# Mutating a minibinder against a GrpB family protein

The target is a GrpB family protein from Bacillales: MGIDEPINVVPYNEQWTVLFENEKSILSIIFKETALEIQHFGSTSVPGMLAKPIIDILIGVRTLELDSSTTVSLEQIGYEGFGEAGVKGRLYFRKRKEHAYNLAIVVWNGEQWVNNILIRNYLRENPDIAKQYSDRKLSSLNKGITTLLAYSDEKADYVHSLLERARQRDGK

The starting binder: QTRLQKKTEEIKKEHPEKYDEAMAEYRKENGEEADPEYSEGYYEAIFKMIIEVDPDFFNENFMFFFLW

This is the structural model for those sequences.
Amino acid sequence: MGIDEPINVVPYNEQWTVLFENEKSILSIIFKETALEIQHFGSTSVPGMLAKPIIDILIGVRTLELDSSTTVSLEQIGYEGFGEAGVKGRLYFRKRKEHAYNLAIVVWNGEQWVNNILIRNYLRENPDIAKQYSDRKLSSLNKGITTLLAYSDEKADYVHSLLERARQRDGK
Amino acid sequence: QTRLQKKTEEIKKEHPEKYDEAMAEYRKENGEEADPEYSEGYYEAIFKMIIEVDPDFFNENFMFFFLW
Repeated sequence: MGIDEPINVVPYNEQWTVLFENEKSILSIIFKETALEIQHFGSTSVPGMLAKPIIDILIGVRTLELDSSTTVSLEQIGYEGFGEAGVKGRLYFRKRKEHAYNLAIVVWNGEQWVNNILIRNYLRENPDIAKQYSDRKLSSLNKGITTLLAYSDEKADYVHSLLERARQRDGK
Repeated sequence: QTRLQKKTEEIKKEHPEKYDEAMAEYRKENGEEADPEYSEGYYEAIFKMIIEVDPDFFNENFMFFFLW
């Protein structure tokens, strides 16, 4: 099961919010009470930001023990599961059909939930910083970086620094 | 030099047998002449190797991996 994939970035598309809401409705039916909260996150959740055209969806659960019926239902609507995919405490699923989605399933209000929401809110509230991140994404692609793993590696330090800046801004 | 590149060089030095195994699998699937640093198969191979050798690496360095 190959996890690396080609990547591209595109200008912000206002339809991404609509795509998220439609998918959230389906996911709510599948997860029922297991999902405490379902949030749009990642770069497609930040208006005006350059992004991979992949809708990142964060699902907060009480425990990471998914029923097999939930996993089967996800597969039936086109998701492929990758387990933790190297990042402990996060289940990773991907759908690549007419539209592209990533699911990150984490413990609600755990570290990964809090950190992803914090970065999202920080970028939403600071358009100048969101533009700086967009420019960095273009710089990575201009260097010839064309796959997900290489791209993730190239930007890791920057995304970590965004989290630290967001924490300091929030005072928490 | 990126975090994956640094970690790969560390493993190549400290666990050369694991690096050799990963590269052998990469070349078996992608061909003897494939340039490892410019191929999708190379990054997949080093990703799998790192998870095996140092399973906490991505939590410490790439909490947001595949996302954002």

All structures and mutation effects described here come from computer predictions, not from measurements.

1. The first mutation is L67F, at a binder loop residue that rests against target F41. The mutant is predicted to bind more tightly and becomes the parent sequence. F67 keeps that contact, adds target D56, R90, Y92, N102 and A104, and forms a backbone hydrogen bond with target S43. The larger ring probably fills a pocket that leucine leaves partly empty.

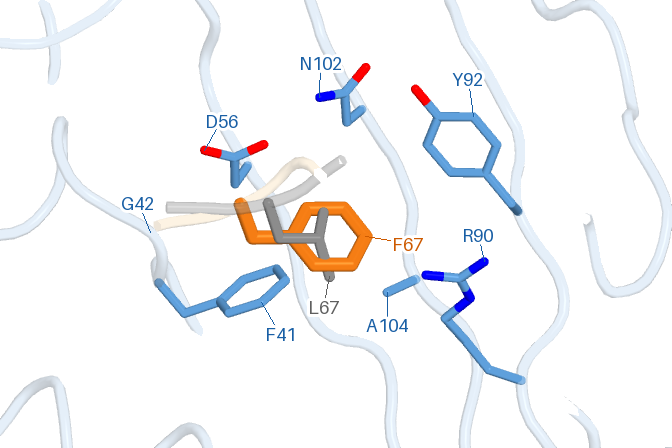
Binder mutation L67F, with the old side chain gray, the new one orange, and target residues including F41, R90 and Y92 blue. The close-ups each come from a single predicted structure, whose polar contacts are dashed; the description keeps to bonds found in a majority of the models.

2. L4G and F64K are tried together. Binder L4, in helix 1, touches target D153, while loop residue F64 lies against target N115, N116, I119, V159 and L163. Predicted affinity falls sharply. The binder shifts, G4 only grazes target L149, and K64 meets target V87 instead of its former partners. Lysine likely suits that largely nonpolar patch poorly, and glycine may loosen the helix, but their effects cannot be separated.

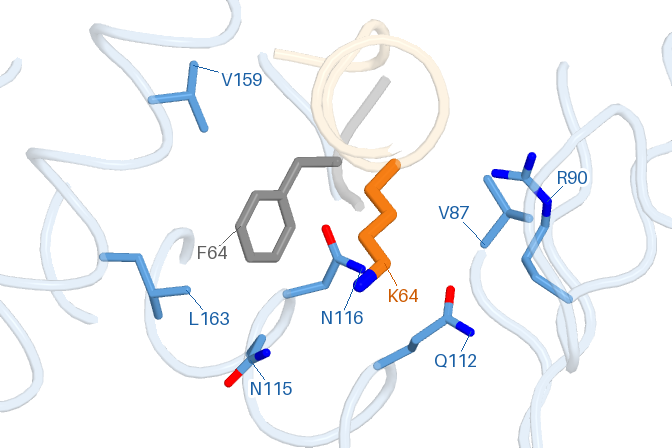
Binder mutation F64K, with target V87, N115, V159 and L163.

3. This trial pairs E44Y with M63S. Binder E44, in helix 3, contacts target G2, I3 and D4 and hydrogen-bonds to the backbone of the latter two; loop residue M63 touches target E111 and Q112. Computed binding goes down. Y44 lies along target M1, G2 and I3 without those hydrogen bonds, and the short S63 hardly reaches the target. Either loss could be responsible.

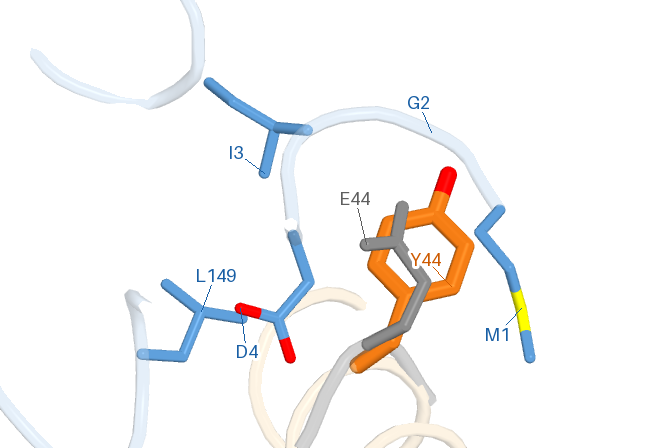
Binder mutation E44Y, with target M1, G2, I3 and D4.

4. Next come R3K and E44K. In helix 1, binder R3 forms a salt bridge with target D157, while E44 holds the backbone of target I3 and D4. The pair is expected to reduce affinity greatly. K3 keeps the salt bridge, whereas K44 lets go of the target's N-terminal segment. That makes the charge reversal at position 44 the likelier cause, since lysine's side chain cannot accept hydrogen bonds as glutamate's does.

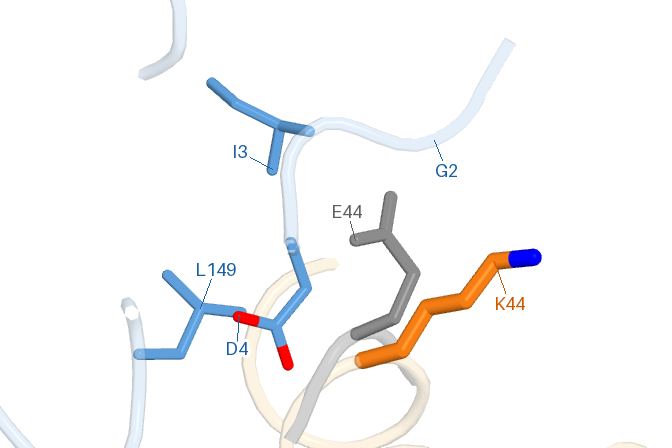
Binder mutation E44K, with target G2, I3, D4 and L149.

5. E44W and F67K replace the glutamate beside target I3 and D4 and the ring in the pocket around target F41 and Y92. By the model, this design is far less likely to bind. Its placement is too uncertain for contacts to be read. Burying a charge in the pocket and losing glutamate's hydrogen bonds are both plausible costs.

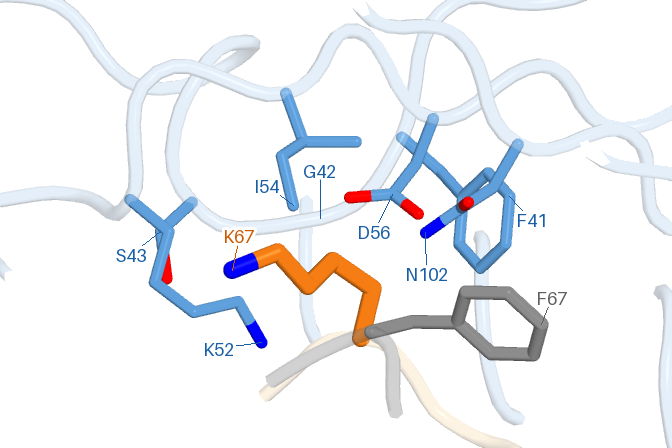
Binder mutation F67K, with target F41, S43, D56 and N102.

6. F47Y is combined with F62M. Binder F47, in helix 3, touches target I3 and L149, and loop residue F62 touches target D153 and A156. Predicted affinity rises, and both mutations enter the parent sequence. Y47 retains the ring's contacts and adds a hydrogen bond to the backbone of target A85, while M62 retains its partners and adds target S152. The new hydroxyl, the more flexible methionine or both may help.

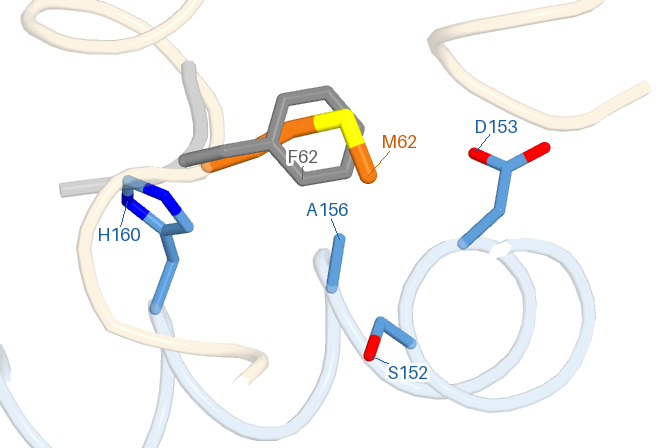
Binder mutation F62M, with target S152, D153, A156 and H160.

7. R3H changes the arginine that pairs with target D157 and also contacts target D153 and H160. Computed binding is about the same, so the parent sequence stays. H3 keeps the backbone hydrogen bond to D153 and replaces the salt bridge with a hydrogen bond, which suggests that a full positive charge is dispensable here.

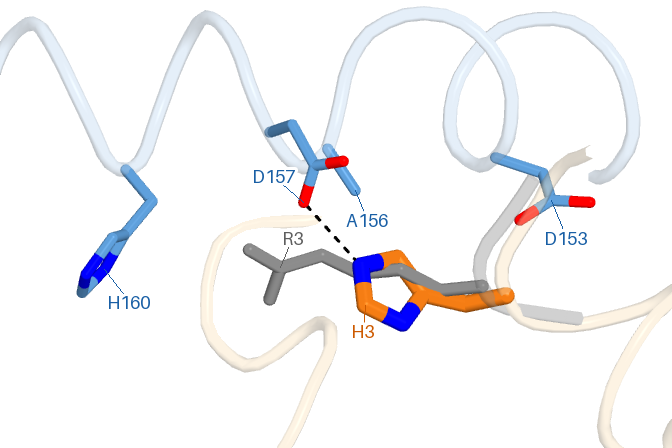
Binder mutation R3H, with target D153, D157 and H160.

8. The mutations here are E40Q in helix 3 and N61M in helix 4. Binder E40 touches target T147, and N61 has a backbone hydrogen bond to target H160. The design is predicted to bind more weakly. Q40 gains a hydrogen bond to the backbone of target D4, but M61 loses the bond to H160, and binder M62 comes away from target D153 and A156. The disturbance around position 61 seems the likelier cause.

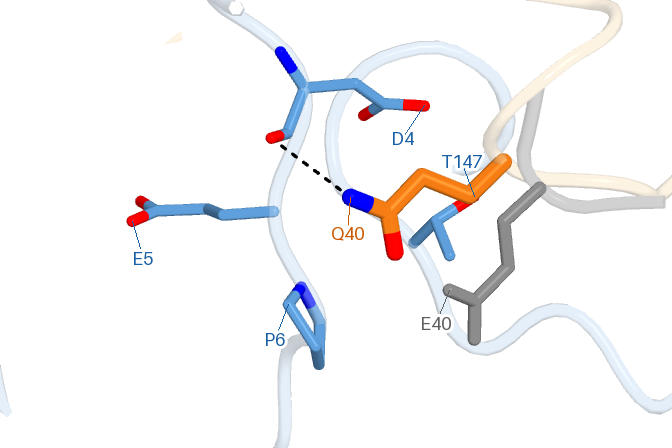
Binder mutation E40Q, with target D4, E5, P6 and T147.

9. R3Q puts a neutral amide in place of the arginine salt-bridged to target D157. Predicted affinity is essentially unchanged, and R3 is retained. Like histidine, Q3 hydrogen-bonds to D157 and preserves the backbone bond to target D153, so a polar partner appears to be enough.

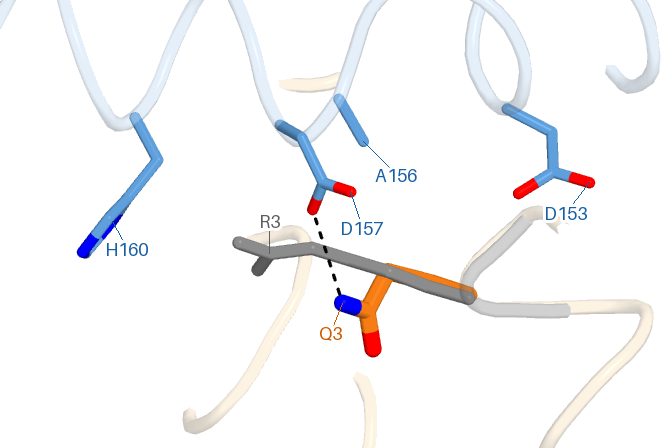
Binder mutation R3Q, with target D153, D157 and H160.

10. F65W enlarges a binder loop residue that sits against target L149 and S152. By the model, the mutant is about as likely to bind as the parent sequence, and it is not kept. W65 touches target V159 instead, apparently trading one contact surface for another of similar worth.

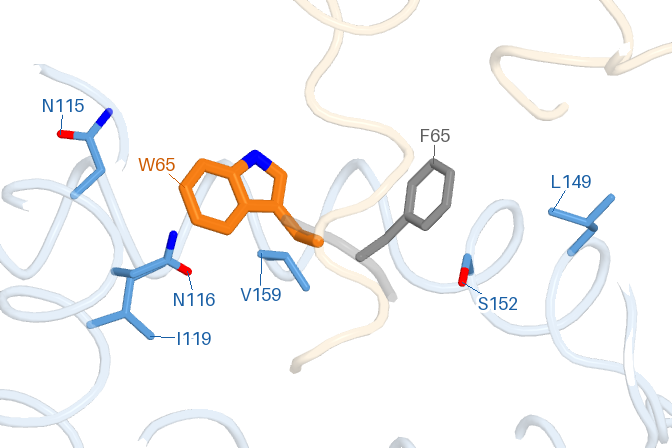
Binder mutation F65W, with target L149, S152 and V159.

11. E40Q returns, now with F65S. The old residues touch target T147 and target L149 and S152, respectively. Computed binding holds roughly level, and neither mutation is adopted. Q40 again bonds to the backbone of target D4, while S65 makes backbone-mediated hydrogen bonds with target S152 and K155. These polar contacts may offset the missing ring, or the ring may contribute little.

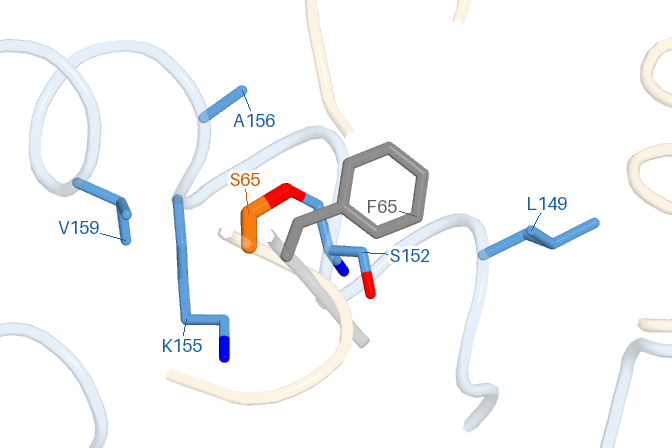
Binder mutation F65S, with target S152, K155, A156 and V159.

12. F58H alters a helix 4 residue that only brushes target G86 and V87 in the parent sequence. Predicted affinity falls steeply. H58 touches V87, but binder N59 loses that contact, E44 loses its packing against target I3, and N61 loses its bond to target H160. The contacts of position 58 itself do not explain so large a drop; phenylalanine may support the binder's own fold.

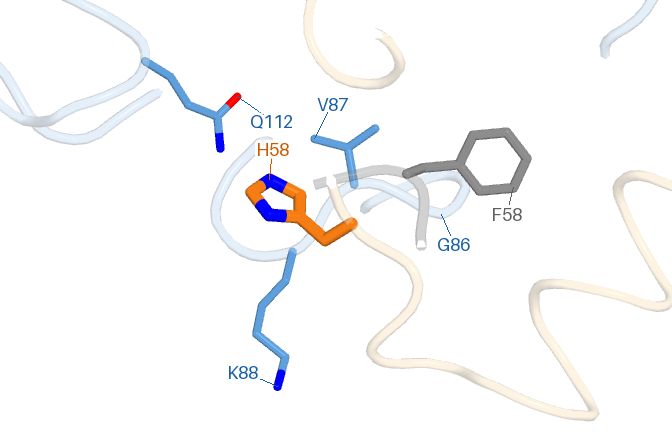
Binder mutation F58H, with target G86, V87 and K88.

13. M62Q replaces the methionine lying on target S152, D153 and A156 with a polar residue of similar length. The change is expected to reduce affinity. Q62 leaves that surface and makes only glancing contacts elsewhere, and binder N61 loses its bond to target H160. Since phenylalanine and methionine both settle on this target helix, a nonpolar side chain is probably what holds the loop there.

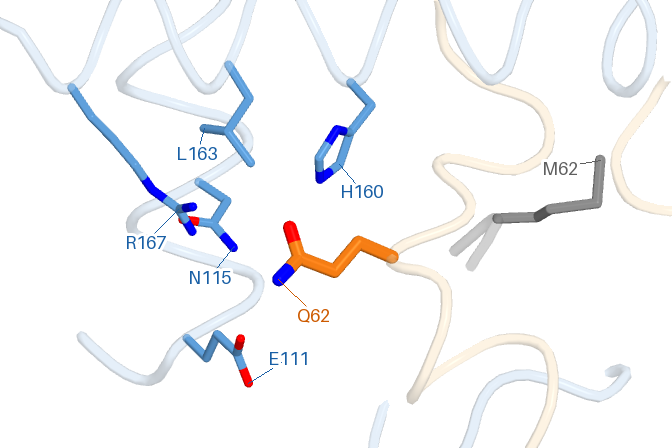
Binder mutation M62Q, with the old binder laid onto the new pose, and target E111, N115, H160, L163 and R167.

14. F65L puts a smaller, branched side chain in place of the ring on target L149 and S152. Computed binding goes up, and L65 joins the parent sequence. It contacts target V87 and makes a backbone hydrogen bond to target R90. Binder F58 and M63 gain contacts with target G86 and N115, respectively, although F67 loses its bond to target S43. Leucine may seat the loop better than either the aromatic residues or serine.

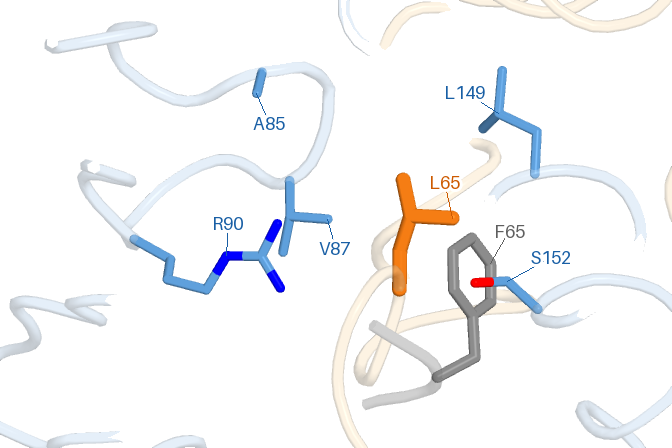
Binder mutation F65L, with target V87, R90, L149 and S152.

15. Q5R adds a positive charge in helix 1, where the glutamine has only marginal contact with target D153. Predicted affinity stays about where it was, and Q5 remains. R5 engages D153 no more closely, so this position probably lies too far toward the edge to matter much.

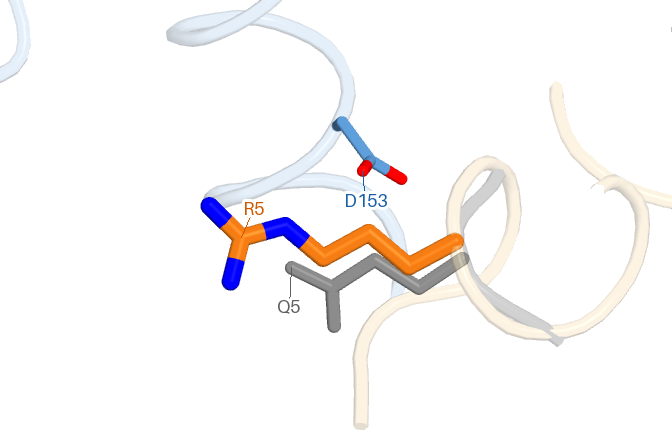
Binder mutation Q5R, with target D153.

16. F64N and F67W are made together. Binder F64 covers the patch around target I119, V159 and L163, and F67 occupies the pocket around target F41 and Y92. The mutant is predicted to bind more weakly and is set aside. W67 keeps the pocket contacts and regains the backbone bond to target S43. N64, however, touches only V159, and binder L65 and F66 lose backbone bonds to target R90 and S152. Removing the ring at position 64 is the likelier cause, though it is not tested alone.

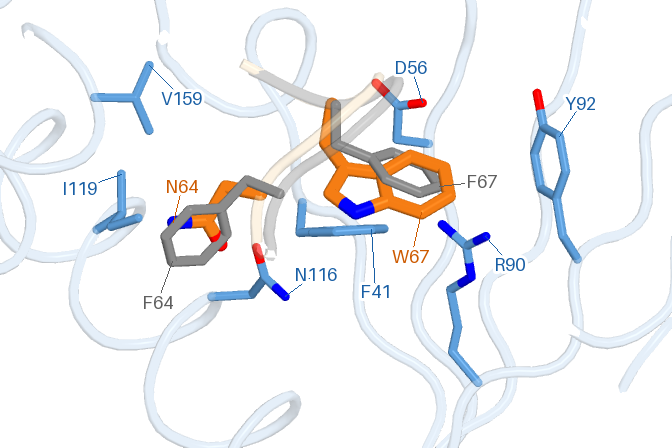
Binder mutations F67W and F64N, with target F41, Y92, I119 and V159.

The best design overall carries F47Y, F62M, F65L and L67F, and is predicted to bind far more tightly than the starting binder, with a confidently modelled interface: QTRLQKKTEEIKKEHPEKYDEAMAEYRKENGEEADPEYSEGYYEAIYKMIIEVDPDFFNENMMFLFFW

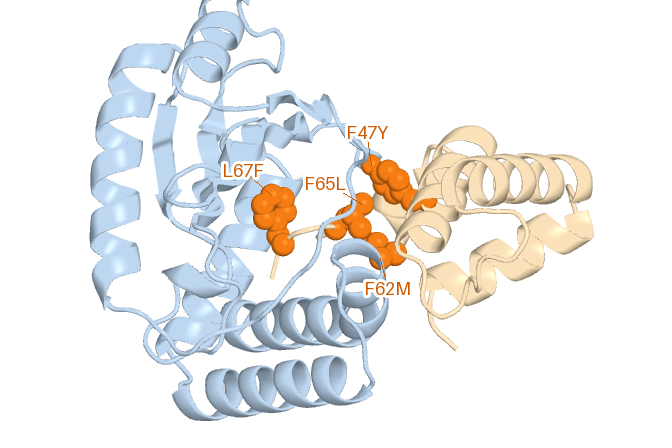
The final complex, with the target pale blue, the binder pale orange, and side chains that differ from the start as orange spheres.

Against this target, the predictions favor a hydrophobic C-terminal loop on the binder. F64 covers target I119, V159 and L163; F66 lies against target I3, Y92, L148 and L149; and W68 combines packing near target F41 and R120 with hydrogen bonds, though positions 66 and 68 are never varied. Single mutations favor phenylalanine over leucine at binder position 67, leucine over phenylalanine at 65, and methionine over glutamine at 62. Size should therefore match each site, as larger is not always better.

In the binder's helices, the predictions favor keeping F58, despite its modest contact with the target. Paired mutations also point to glutamate at 44 and tyrosine at 47, both hydrogen-bonded to the target's backbone. Position 3 accepts several polar residues that reach target D157. The changes to avoid are polar or charged residues at 58, 62 and 64, lysine at 67, and replacement of E44, bearing in mind that the evidence against the changes at 44, 64 and 67 comes only from double mutants.